Fitting a minibinder to an AcrR family regulator

The target, an AcrR family transcriptional regulator from Saccharopolyspora, presents a mostly helical site where hydrophobic side chains lie among serines, arginines and acids. A binder must cover the greasy parts without stranding polar groups away from water.

Target sequence: MTEVDPLFPERGPRLPPGPRTEGAWDHHRRKLRIGAVRAVAANGYDGAKVADIVREAQVSRRTFYEHFADKQECFLDAYEAATSKLVDAISEAVRDQPYGQHRMLTGMDVYLRVVLDDPELARVLLVEIVRVGQEGMRRRRDAYRQWAEMLARNSADAEFTAAQWQSLLASVNERVLVAIEDEALGDLPELRRQILDLLDAVLNARRASSPHPTA

Starting binder sequence: MEEKTAEEVYKELEEEIENPQQKRILKGLKEDAEQDKKYDGLSDEEYDEALGNALKLFVIMLEIEEAAEE

The binder has 70 residues and meets the site with its second and third helices. Every mutation is in the binder, and residues numbered above 70 belong to the target. All structures and outcomes are computed, with designs judged by interface scores rather than by experiment.

Round 1. Binder D32, in helix 2, only grazes target Y144 and A170. What comes of changing D to Y at position 32?

Result: The mutant is superior by the score and becomes the running best. Y32 lies against R140, Y144 and A170, and binder Q35 gains a hydrogen bond to R140. The ring probably covers surface that the short aspartate left open.

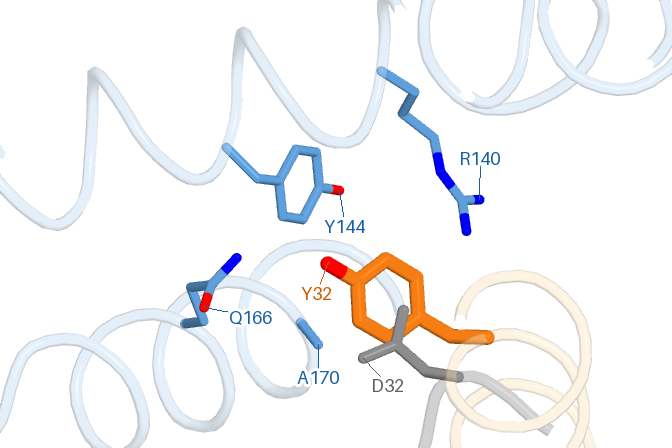
D to Y at position 32 near target R140, Y144 and A170, with the old side chain gray, the new one orange and target residues blue. Here and below, any dashes link polar atoms that lie close in one sampled model; some don't hold up in repeat predictions, and the text doesn't count them.

Round 2. I25, in helix 2, rests on target R175 and V178. How does I to L at position 25 fare?

Result: It is far inferior by the score and is dropped. The complex cannot be placed reliably, so no contacts explain the loss. The residues are isomers, which suggests sensitivity to shape.

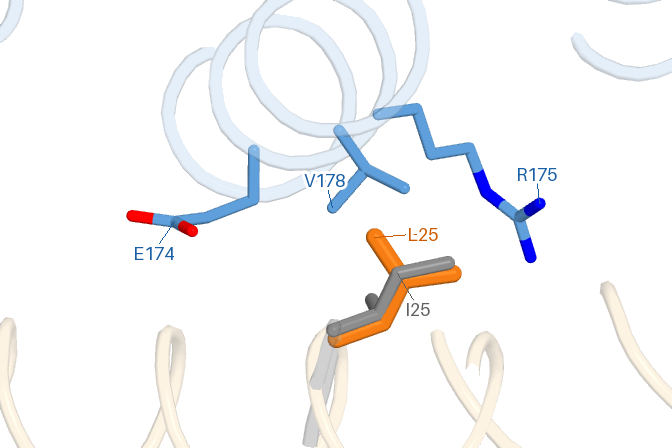
I to L at position 25, with target E174, R175 and V178.

Round 3. L57, in helix 3, contacts target S167, L168 and L198. What does L to F at position 57 do?

Result: By the score, this design is far superior, and it takes over as the running best. F57 keeps those neighbors and adds F160 and V202, apparently filling a hydrophobic hollow more completely. Elsewhere, binder Q22 and Y32 gain hydrogen bonds to R175 and Q166, and I25 reaches E174.

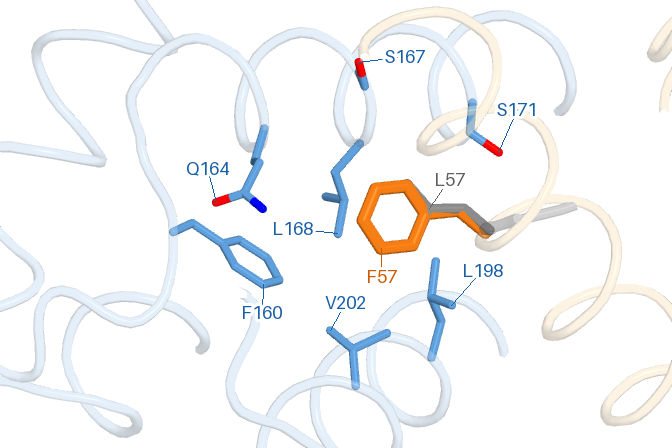
L to F at position 57, with target F160, S167, L168, L198 and V202.

Round 4. I64, in helix 3, sits against target Q194, D197 and L198. What follows from I to R at position 64?

Result: The score rates it inferior, so isoleucine stays. R64 touches D197 and A201 and forms a salt bridge with D200, but leaves Q194 and L198. An exposed ion pair seems poor compensation for uncovering the leucine.

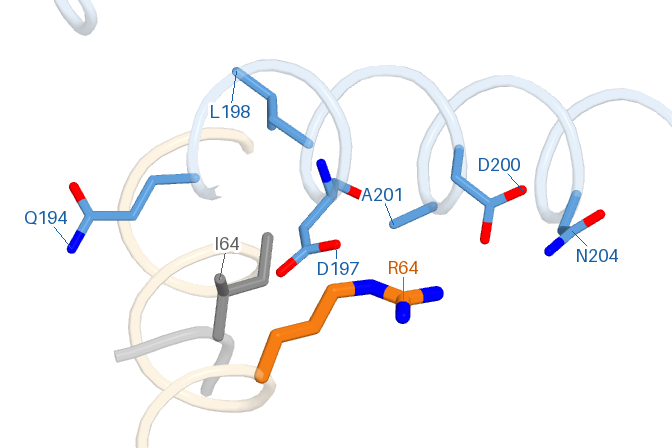
I to R at position 64, with target Q194, D197, L198, D200 and A201.

Round 5. Q22, in helix 2, hydrogen-bonds to target R175. How does Q to L at position 22 compare?

Result: Leucine is inferior by the score and is not kept. It merely brushes R175, while binder F58 loses that arginine and Q35 its bond to R140. A nonpolar side chain may be a poor neighbor for the charged group.

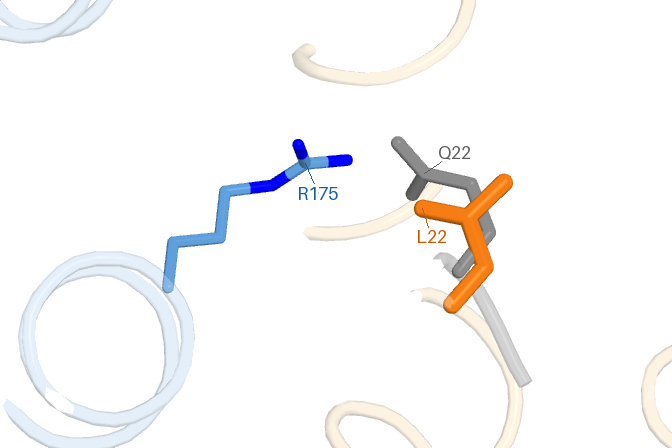
Q to L at position 22, with target R175.

Round 6. Y39, in helix 2, leans on target Q134 and M137. What happens with Y to Q at position 39?

Result: The designs are about level by the score, and Y39 stays. Q39 contacts R138 instead, binder Y32 picks up R141, and Q35 loses its bond to R140. These small exchanges may cancel.

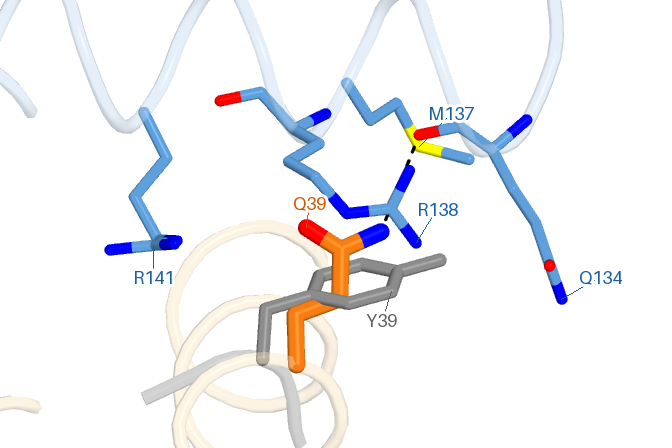
Y to Q at position 39, with target Q134, M137 and R138.

Round 7. Y39 still contacts target Q134 and M137. What about Y to H at position 39?

Result: The score is essentially unchanged, as is the running best. H39 scarcely reaches Q134, and the bond from binder Q35 to R140 disappears. Neither that bond nor the tyrosine's contacts appear to matter much.

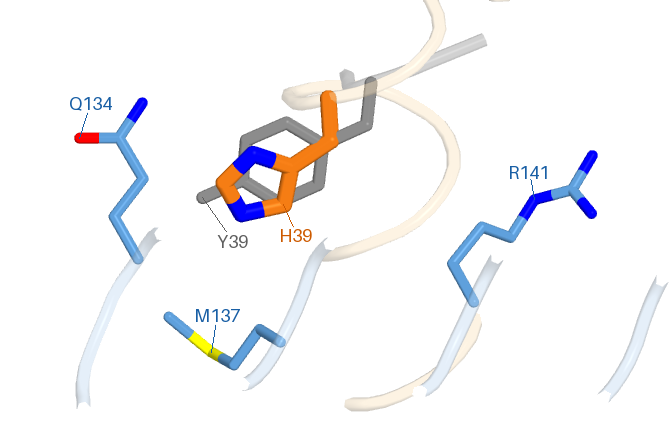
Y to H at position 39, with target Q134, M137 and R141.

Round 8. F58, in helix 3, lies against target R175 and makes a backbone hydrogen bond with it. What is the effect of F to L at position 58?

Result: The two are comparable by the score, so F58 remains. L58 only skims S171. Binder Q22 loses R175, and Y32 and Q35 lose R140, but new hydrogen bonds from Y39 to Q134 and from the A54 backbone to S171 may compensate.

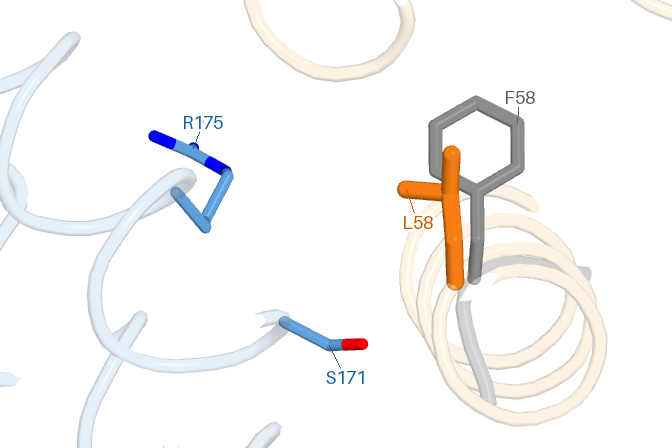
F to L at position 58, with target S171 and R175.

Round 9. L29, in helix 2, rests against target S171 and E174. Where does L to F at position 29 lead?

Result: The mutant proves far inferior by the score and is discarded. No trustworthy arrangement of the complex emerges. A rigid ring may not fit so close to the target helix, though no contacts are available to confirm this.

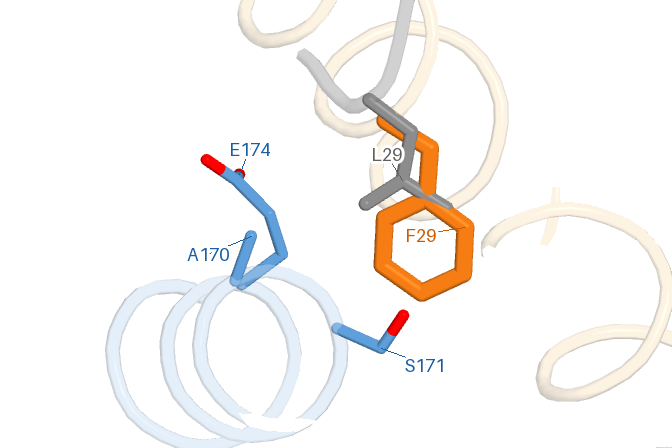
L to F at position 29, with target A170, S171 and E174.

Round 10. Q35, in helix 2, touches target M137 and hydrogen-bonds to R140. What does Q to E at position 35 bring?

Result: It is roughly equal by the score and is not adopted. E35 keeps M137 but makes no salt bridge with R140, which may explain why the charge earns nothing. Binder D40 also eases away from R141, and F58 from R175.

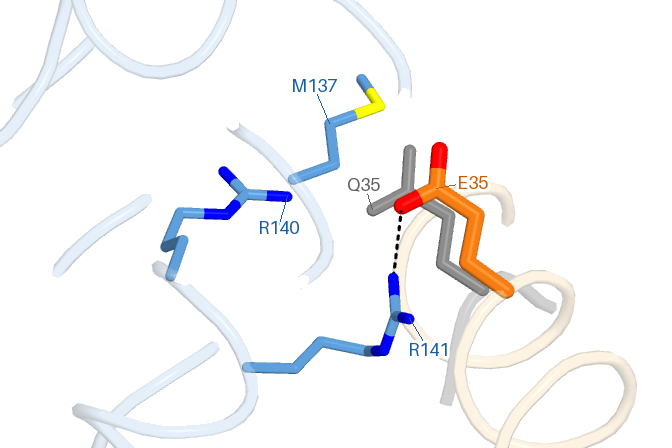
Q to E at position 35, with target M137, R140 and R141.

Round 11. A54, in helix 3, makes slight contact with target S167 and S171. How does A to D at position 54 turn out?

Result: Aspartate is inferior by the score, and alanine stays. D54 presses against S167 and hydrogen-bonds to it, with a backbone bond to S171, while binder Y32 and D40 lose contacts with R140 and R141. Partly burying a charge may cost more than the bonds return.

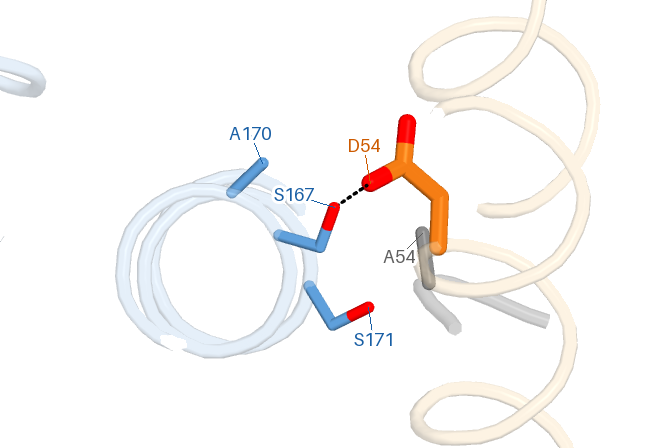
A to D at position 54, with target S167, A170 and S171.

Round 12. I60, in helix 3, contacts target L198. What results from I to F at position 60?

Result: By the score it is inferior, so I60 is retained. F60 still meets only L198, binder F58 loses R175, and the A54 backbone gains a bond to S171. The extra bulk finds no new partner and may nudge the helix.

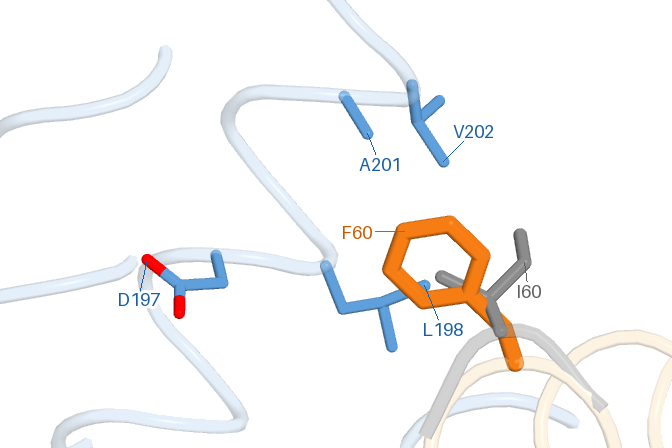
I to F at position 60, with target D197, L198, A201 and V202.

Round 13. I25 now lies against target E174, R175 and V178. What comes of I to Y at position 25?

Result: This mutant is superior by the score and is carried forward. Y25 contacts S171, E174 and R175 and hydrogen-bonds to both the side chain and backbone of S171. That anchoring probably outweighs lost contacts from binder Q22 to R175, R24 to V178 and Q35 to R140. Size alone, then, is unlikely to explain leucine's failure here.

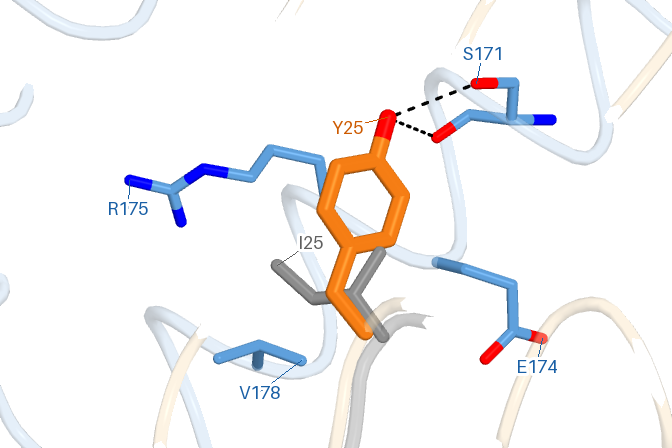
I to Y at position 25, with target S171, E174, R175 and V178.

Round 14. A68, in helix 3, is just within reach of target E190 and Q194. How does A to E at position 68 fare?

Result: The score hardly moves, and A68 stays. E68 hydrogen-bonds to Q194 but approaches the acidic E190 and D197, so repulsion may offset the gain.

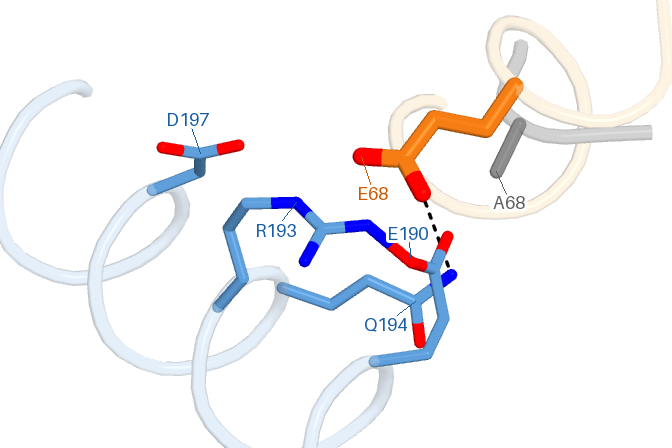
A to E at position 68, with target E190, Q194 and D197.

Round 15. Q21, in helix 2, hydrogen-bonds to target R175 and D182 and touches V178. What does Q to R at position 21 do?

Result: It is about even by the score and is set aside. R21 lies along R175 and V178, giving up both hydrogen bonds and bringing its positive charge near R175. The added contact may balance these costs.

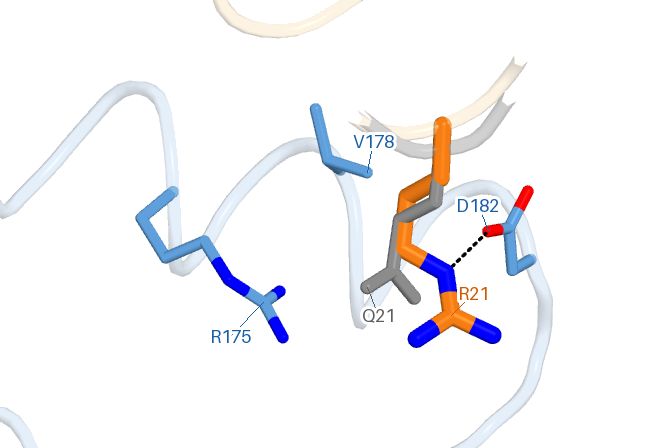
Q to R at position 21, with target R175, V178 and D182.

Round 16. Y39 continues to rest on target Q134 and M137. What follows from Y to G at position 39?

Result: The score shows no clear difference, and tyrosine remains. G39 has only a faint contact with Q134. Together with the glutamine and histidine variants, this suggests that the side chain contributes little.

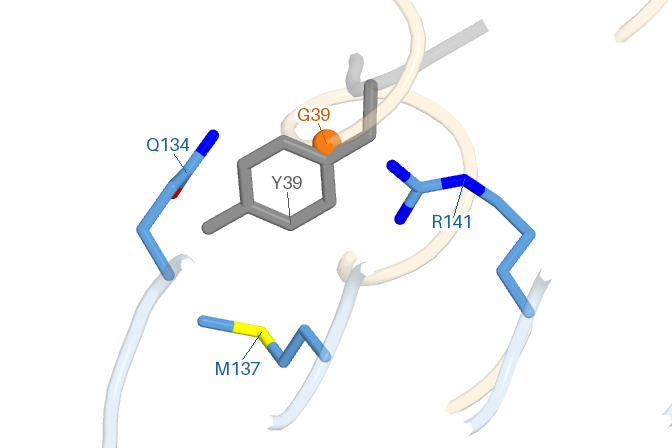
Y to G at position 39, with target Q134, M137 and R141.

Round 17. N53, in helix 3, lightly touches target Q164 and S167. What happens with N to K at position 53?

Result: Lysine is far inferior by the score and is rejected. Its own contacts are just as light and do not explain the drop. Binder Y25, however, loses all its S171 interactions and shifts toward V178, while R24 gains V178 and a salt bridge with E181. The binder may have slipped off its anchor.

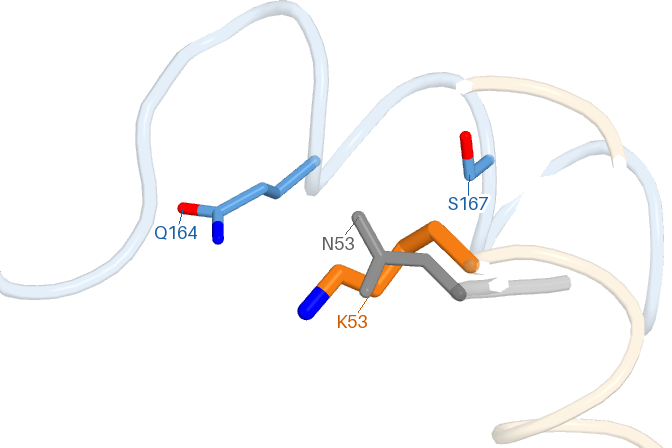
N to K at position 53, with target Q164 and S167.

The overall best is the round 13 design, combining D to Y at position 32, L to F at position 57 and I to Y at position 25. It is far superior to the start by the score, and its interface is predicted with confidence.

Final binder sequence: MEEKTAEEVYKELEEEIENPQQKRYLKGLKEYAEQDKKYDGLSDEEYDEALGNALKFFVIMLEIEEAAEE

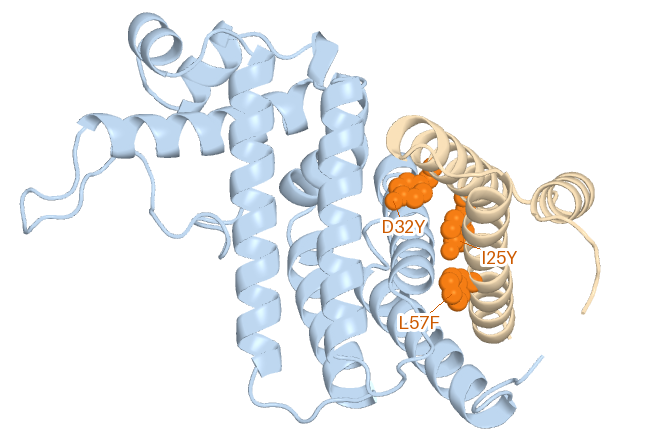
The final complex, with the target pale blue, the binder pale orange and side chains that differ from the start as orange spheres.

The predictions favor three aromatic anchors on the binder: phenylalanine at 57 among target F160, L168 and V202, tyrosine at 32 against R140, Y144 and A170, and tyrosine at 25 hydrogen-bonded to S171. Around them they favor aliphatic residues, with L29 against S171 and E174, and I60 and I64 joining the untested M61 over L198. The modelled interface also includes salt bridges from binder R24, D40 and E65 to target D182, R141 and R175, none tested directly.

Binder positions 21, 35, 39, 58 and 68 tolerate the substitutions tried but gain nothing. The predictions disfavor leucine at 22 or 25, phenylalanine at 29 or 60, lysine at 53, aspartate at 54 and arginine at 64. On this target, added bulk appears to pay where it reaches new surface or a hydrogen-bonding partner, while none of the added charges improves the design.